# Mutating a helical minibinder against a Luteibacter regulator

The starting design was a 67-residue, three-helix minibinder that sat mainly with its second and third helices against a predicted transcriptional regulator from Luteibacter (possibly just one domain of it). All structures and binding changes here were predicted by computation, not observed in an experiment.

Target: MILSDTEMDVLKALWEHSPQSARELHDVLAERTGWAVSTTRTVLERMRQKELVVRDESHGLAVFSPARSKIEVLGESLDHLFRHVLEVSGNVPLSALTGSALLDEKELSELERMLNRRKRRP

Starting binder: SKKMEEIVAGANKFDEGLLKVILDILEHNLKNGLLKHKSEDEIETVKKIIRRTKIVLKGIEERERRQ

Structure prediction before any mutation:
Amino acid sequence: MILSDTEMDVLKALWEHSPQSARELHDVLAERTGWAVSTTRTVLERMRQKELVVRDESHGLAVFSPARSKIEVLGESLDHLFRHVLEVSGNVPLSALTGSALLDEKELSELERMLNRRKRRP
Amino acid sequence: SKKMEEIVAGANKFDEGLLKVILDILEHNLKNGLLKHKSEDEIETVKKIIRRTKIVLKGIEERERRQ
């Protein structure tokens, strides 16, 4: 799965708060990106077509949610990186990533538990 | 090596970005003493991750130069 920096920025905003309208996402993202609202709408429609976000309706307004959870996306990516790209075996101390902009402490703990459960020691 | 080339060829742009973030965080935390409470085995694993990540990122840069 290949995600652009733009797609990741949108998903990060949705993982922190969802569902959100295109306007709400624009307001969050404009400080970093300088996008016009029309750009944000275009990005969201392309992400919907790629099944990265789900479009729904709330009180007559189009709203968007992430199609996959943060833990699912990052968990799969980290497992792949550690096991197959970096070839690190054993317990990976994910708590060593403390202070990460990607994951807070609760998320690091949950992800570490998920990864240890998957590999199961014989 | 051929195995490293296969790993690099399979790495996508998101994998590269995640590797850069991991490297930055781990090097910072290790250098600034934020991991001193970890066991020797855990510290060794962190150092291995840092070393391997640098190798893979260098390989990815070389792949992108060829394109």
């Amino acid at each position: 799965m290949i995600l652009s920096d733009t797609e990741m920025d949108v998903l990060k905003a949705l993982w922190e708060h969802s569902p959100q309208s295109a306007r709400e996402l624009h307001d969050v993202l404009a400080e970093r990106t300088g996008w016009a609202v029309s750009t944000t709408r275009t990005v969201l429609e392309r992400m919907r077509q790629k099944e990265l976000v789900v479009r729904d309706e709330s009180h007559g307004l189009a709203v968007f949610s992430p199609a996959r959870s943060k833990i699912e996306v990052l968990g799969e990516s980290l497992d792949h990186l550690f096991r197959h790209v970096l070839e690190v075996s054993g317990n990976v101390p994910l708590s060593a990533l403390t202070g990460s902009a990607l994951l807070d402490e609760k998320e690091l703990s949950e992800l570490e538990r998920m990864l240890n459960r998957r590999k199961r020691r014989p | 090596s051929k195995k490293m080339e296969e790993i690099v060829a399979g790495a996508n742009k998101f994998d590269e970005g995640l590797l850069k973030v991991i490297l930055d965080i781990l090097e910072h935390n290790l250098k600034n003493g934020l991991l001193k409470h970890k066991s020797e085995d855990e510290i060794e694993t962190v150092k291995k991750i840092i070393r391997r990540t640098k190798i893979v990122l260098k390989g990815i840069e070389e792949r992108e130069r060829r394109q």

Binder helix 2 lay across target L74, L78 and L81 and reached target A96 and L97. Helix 3 covered target F82, V85 to V88, and P93. Each mutant was made from, and compared with, the best binder so far, called the incumbent.

## Helices 2 and 3 and their neighboring loops

The first mutant combined L19->I, L26->K and I49->V. Binder L19 had touched target L81 and L86, L26 had touched A96 and L97, and I49 had touched F82 and V88. Set against the incumbent, it was predicted to be a far weaker binder, with no reliable placement. Putting lysine into a nonpolar contact was a plausible cause, though it was not isolated.

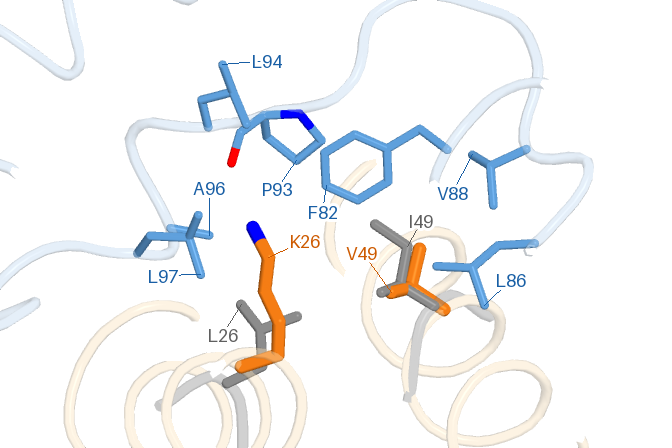
I49->V and L26->K, overlaid on the earlier pose near target F82, V88, A96 and L97, with old side chains gray, new ones orange and target residues blue. Throughout, dashed lines are the polar contacts of just the one model drawn; the text goes by what most predictions agree on, which may be fewer bonds.

Next came N12->G, L35->N and I49->L, at positions that had met target I2, A96, and F82 with V88, respectively. With these mutations, the modelled interaction was undermined. No dependable structure emerged to help divide the blame.

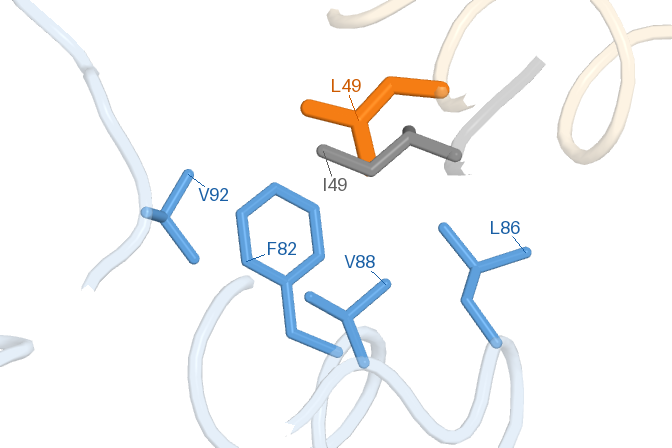
I49->L beside target F82, L86, V88 and V92.

N12->M and F14->A replaced the asparagine against target I2 and the ring against target M8, L74 and S77. The pair left the complex's predicted stability about unchanged and was not kept. Neither new residue held a steady contact, suggesting that the originals were dispensable, although binder I22 gained target F82 and may have compensated.

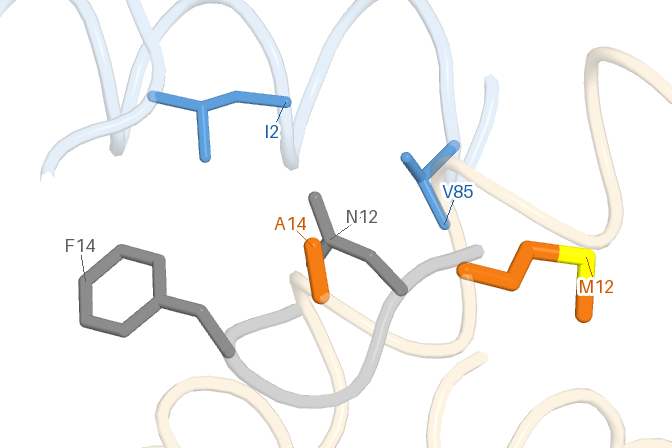
F14->A and N12->M near target I2 and V85, with the old binder overlaid on the new pose.

I25->W changed a residue resting against target L97 and S100. Predicted binding was impaired. The mutant's placement was uncertain, but tryptophan may have been too bulky beside this loop.

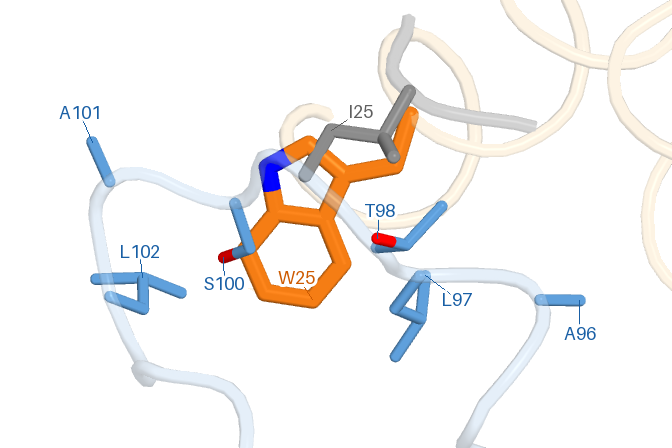
I25->W, overlaid on the earlier pose near target L97, S100 and L102.

F14->I and I49->L altered the contacts with target M8, L74 and S77, and with target F82 and V88. Where both were made, computed affinity slipped. Without a trustworthy pose, neither mutation could be singled out.

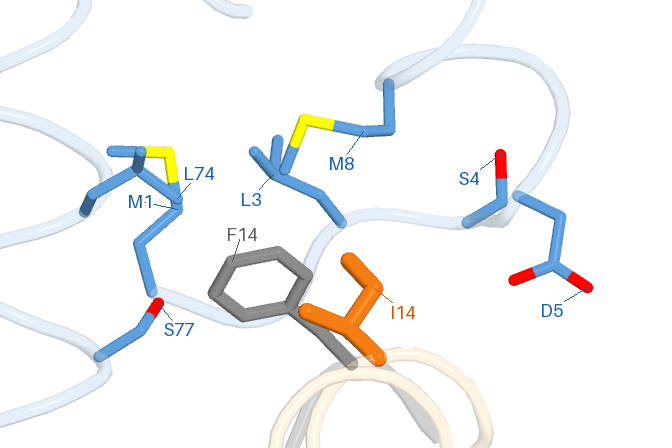
F14->I among target D5, M8, L74 and S77.

L18->V changed the leucine lying against target S77, L78 and L81. This mutant was expected to bind more weakly than the incumbent. It found no clear docking position; the shorter, beta-branched valine probably reached the target helix less well.

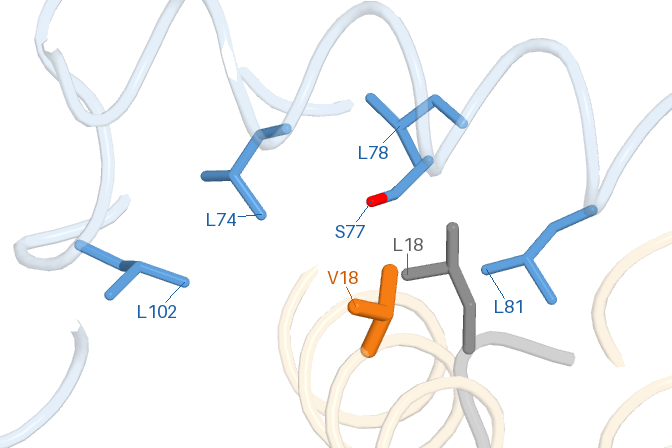
L18->V facing target S77, L78 and L81.

## Around the target's A96 to T98 stretch

N29->T came with R52->Q. Binder N29 had hydrogen-bonded to the backbone of target A96 and T98, while R52 had bonded to the backbone of target L86 and formed a salt bridge with E87. Owing to the pair, the predicted interaction was severely undermined. No convincing pose remained, perhaps because the shorter replacements could not reach those polar partners.

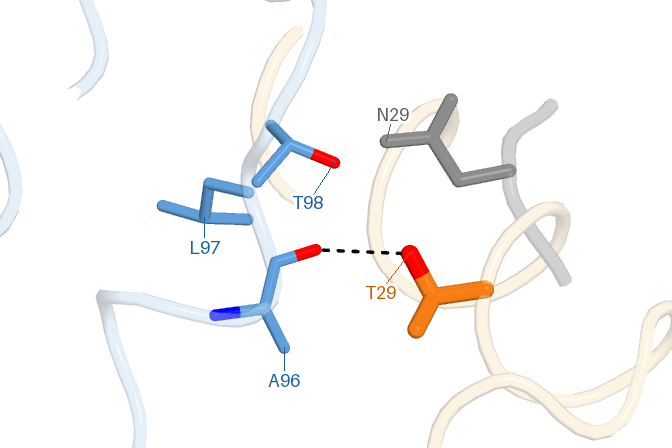
N29->T beside target A96, L97 and T98.

L26->M changed the side chain against target A96 and L97. It stabilized the modelled complex, and this mutant became the incumbent. Methionine kept both partners, while binder I22 moved from target L78 to F82. A flexible nonpolar chain may have let helix 2 settle more comfortably.

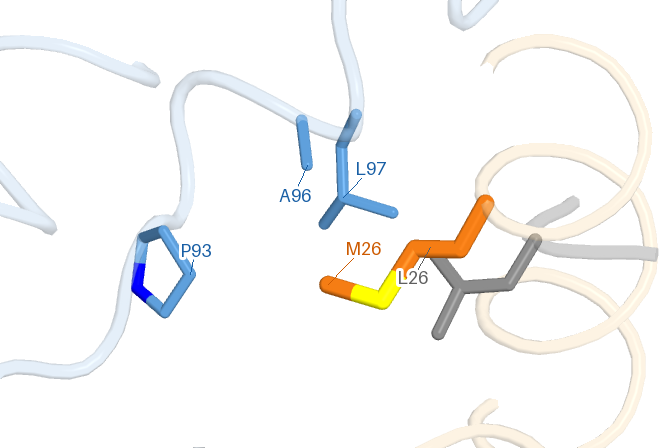
L26->M next to target P93, A96 and L97.

N29->Y and L35->Q replaced the backbone-bonding asparagine and a leucine touching target A96. Computed binding was badly impaired, and the binder could not be placed with confidence. Tyrosine probably could not reproduce asparagine's hydrogen bonds, and glutamine may have covered the alanine poorly.

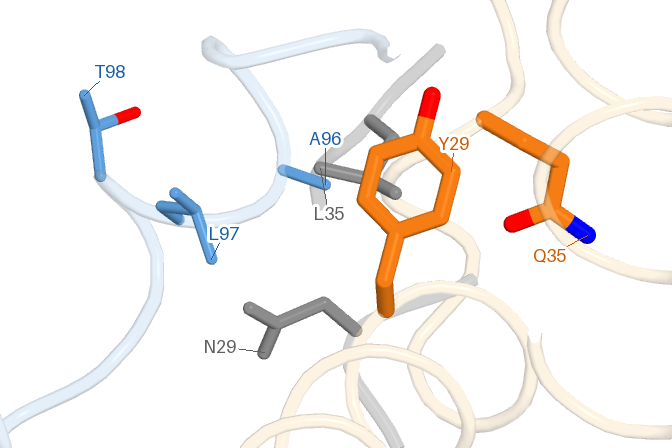
N29->Y and L35->Q around target A96, L97 and T98.

## Along helix 2 and across to target P93

F14->N, I25->T and T45->I changed residues then touching target M8, L97 with S100, and P93, respectively. With these in place, predicted affinity climbed, and all three were carried forward. Binder N14 still touched target M8, and its backbone hydrogen-bonded to target D5. Binder T25 kept the old partners, while I45 reached target V92 as well as P93. The hydrogen bond and the nonpolar packing could each have helped.

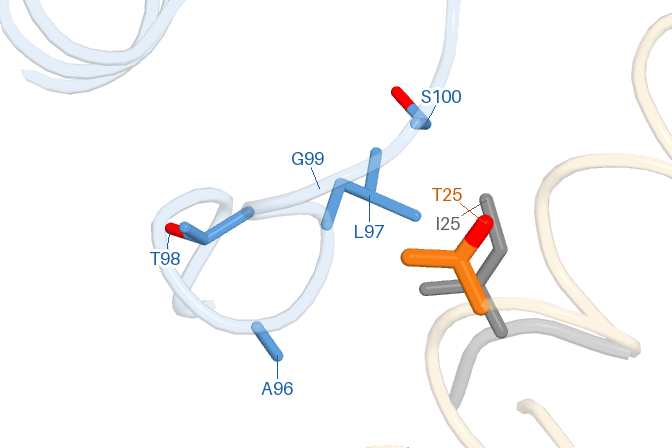
I25->T beside target L97, G99 and S100.

D15->L replaced an aspartate lying against target L81, and H28->Y a histidine with no lasting target contact. The mutant was predicted to be a stronger binder and became the incumbent. Binder L15 touched target L81 and V85, whereas Y28 found no steady partner. Exchanging a charge for leucine on a greasy surface seemed the likelier explanation, but the two were never separated.

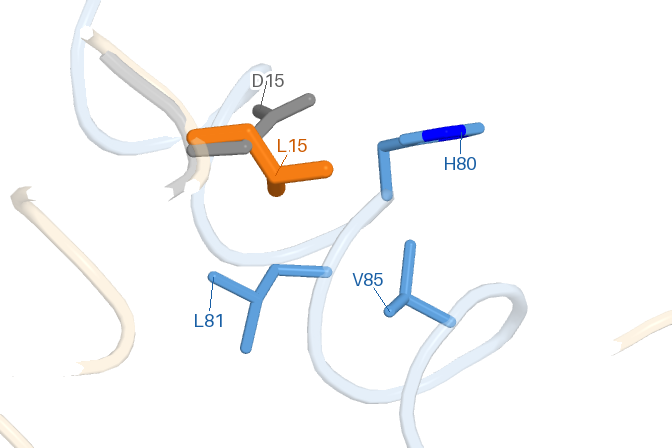
D15->L facing target H80, L81 and V85.

L15->I, I45->S and K48->D changed residues that had touched target L81 and V85, rested on P93, and grazed E87, respectively. The modelled interaction was essentially undisturbed, and the incumbent stayed. Binder I15 lost target V85, S45 kept target P93, and D48 had no stable partner. New packing by binder L18 and I49 may have offset the losses.

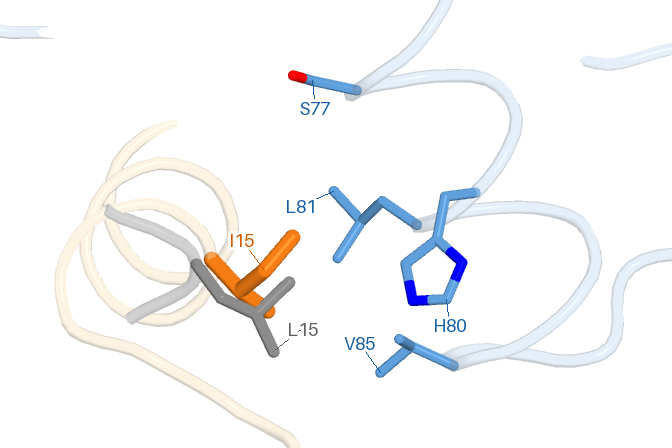
L15->I near target S77, H80, L81 and V85.

N12->Y and I45->L altered residues that sat against target D5 and P93. Together they destabilized the predicted complex. Yet binder Y12 reached target M8, K12, L74 and L102 and hydrogen-bonded to K70, while L45 added target V88. Losses elsewhere, including the backbone hydrogen bond from binder K13 to target D5, may have outweighed those gains.

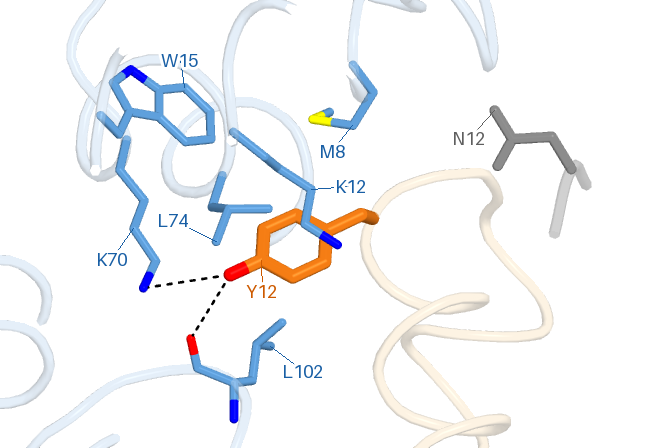
N12->Y among target M8, K12, K70 and L74, with the old binder overlaid on the new pose.

## Target F82 to V88 and the interface edges

I7->V, N12->H and M26->V changed the partners of target V85, D5, and A96 with L97. Where these were made, computed affinity fell sharply. The binder shifted: V7 let go of target V85, H12 only brushed D5, and V26 lost L97. The backbone bonds from binder K13 and N14 to target D5 also vanished. The valines may have been too short to hold the original seating.

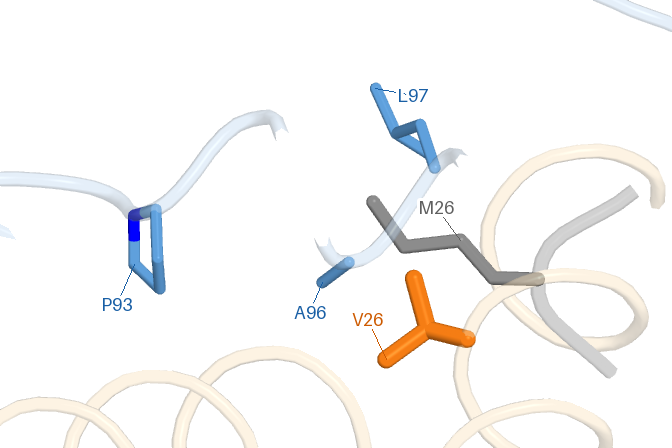
M26->V beside target P93, A96 and L97.

I49->L was then made alone, at a position touching target F82. Against the incumbent, it was predicted to be a much weaker binder. Leucine reached target F82, L86 and V88, but binder L18 lost target L81, and binder K38 lost its packing against target S95 and A96. Leucine's different branching probably disturbed the wider fit, and might also have hurt the earlier mutants that carried it.

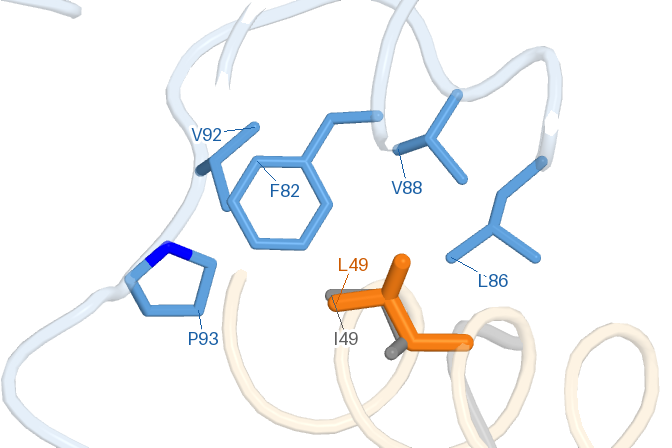
I49->L among target F82, L86, V88 and P93.

I7->T, L19->Q and N29->D changed the contact with target V85, the packing against target L81 and L86, and the bonds to target A96 and T98. The trio heavily undermined the computed interaction, leaving no credible pose. Polar residues likely suited the greasy sites poorly, and aspartate lacks the amide with which asparagine donates hydrogen bonds.

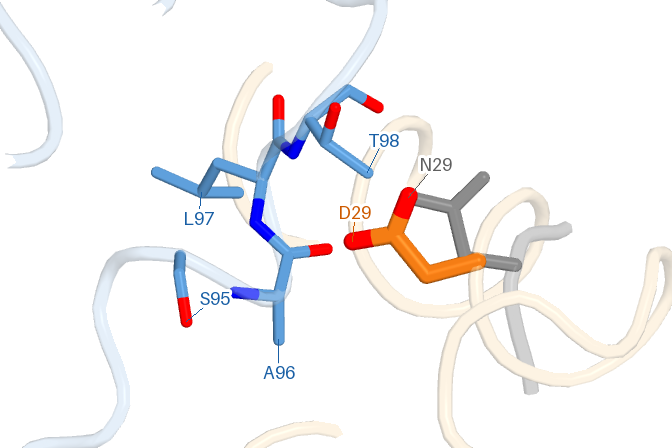
N29->D, overlaid on the earlier pose near target A96, L97 and T98.

A11->V changed a loop residue without a steady partner, and K38->L a lysine that had hydrogen-bonded to target S95 and touched A96. The pair stabilized the modelled complex and was kept. Binder V11 met target V85, L38 rested on target P93, and binder H37 took over the bond to S95. Extra nonpolar coverage at either site could explain the gain.

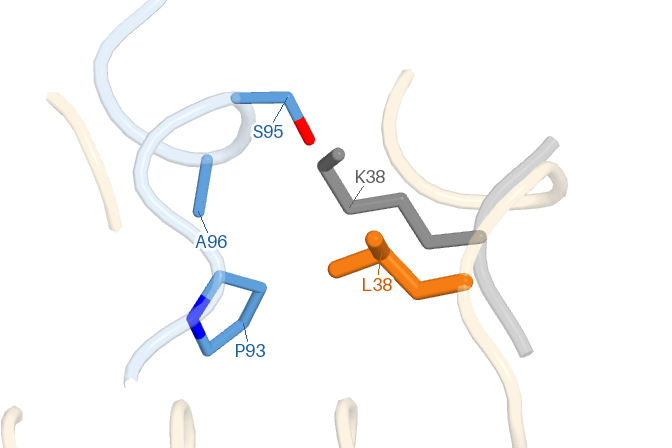
K38->L near target P93, S95 and A96.

K13->D changed a residue that leaned on target D5 and hydrogen-bonded to it through the backbone. Predicted binding was roughly preserved, and the incumbent stayed. The bond survived despite the neighboring negative charges, suggesting that the backbone mattered more here than the side chain.

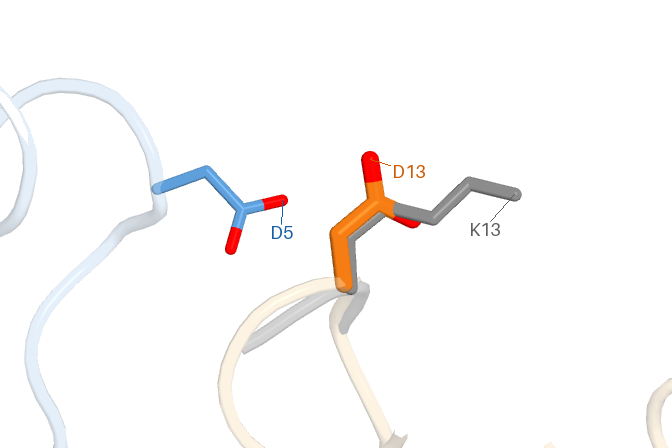
K13->D beside target D5.

## What this target wants from a binder

The best design carried A11->V, F14->N, D15->L, I25->T, L26->M, H28->Y, K38->L and T45->I. It was predicted to bind far better than the start, with a confidently modelled interface.

Final binder: SKKMEEIVAGVNKNLEGLLKVILDTMEYNLKNGLLKHLSEDEIEIVKKIIRRTKIVLKGIEERERRQ

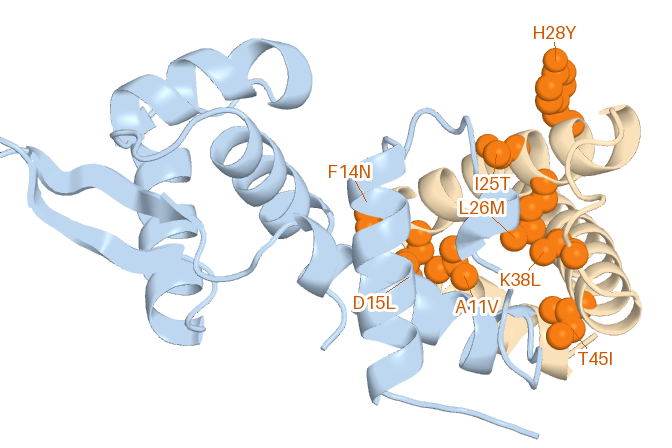
The final complex, with the target pale blue, the binder pale orange and side chains that differ from the start as orange spheres.

The predictions favored a nonpolar face, formed by binder L15, L18, L19 and I22, over target L78, L81, F82 and L86. Shape mattered as well as greasiness: single mutations favored leucine over valine at binder position 18, methionine over leucine at 26 and, strongly, isoleucine over leucine at 49. Binder V11 against target V85, and binder L38 and I45 around target P93, were favored only as parts of combinations.

The favored polar contacts ran from binder N29 to the backbone of target A96 and T98, from binder R52 to the backbone of target L86 and E87, and from the binder backbone at 13 and 14 to target D5. Every mutant replacing N29 or R52 fared far worse, although each carried other mutations too.

The predictions argued against tryptophan at binder position 25 and, less cleanly, against lysine or valine at 26 and polar residues at 7 and 19. They also disfavored side chains that gained local contacts while the rest of the binder lost its seating.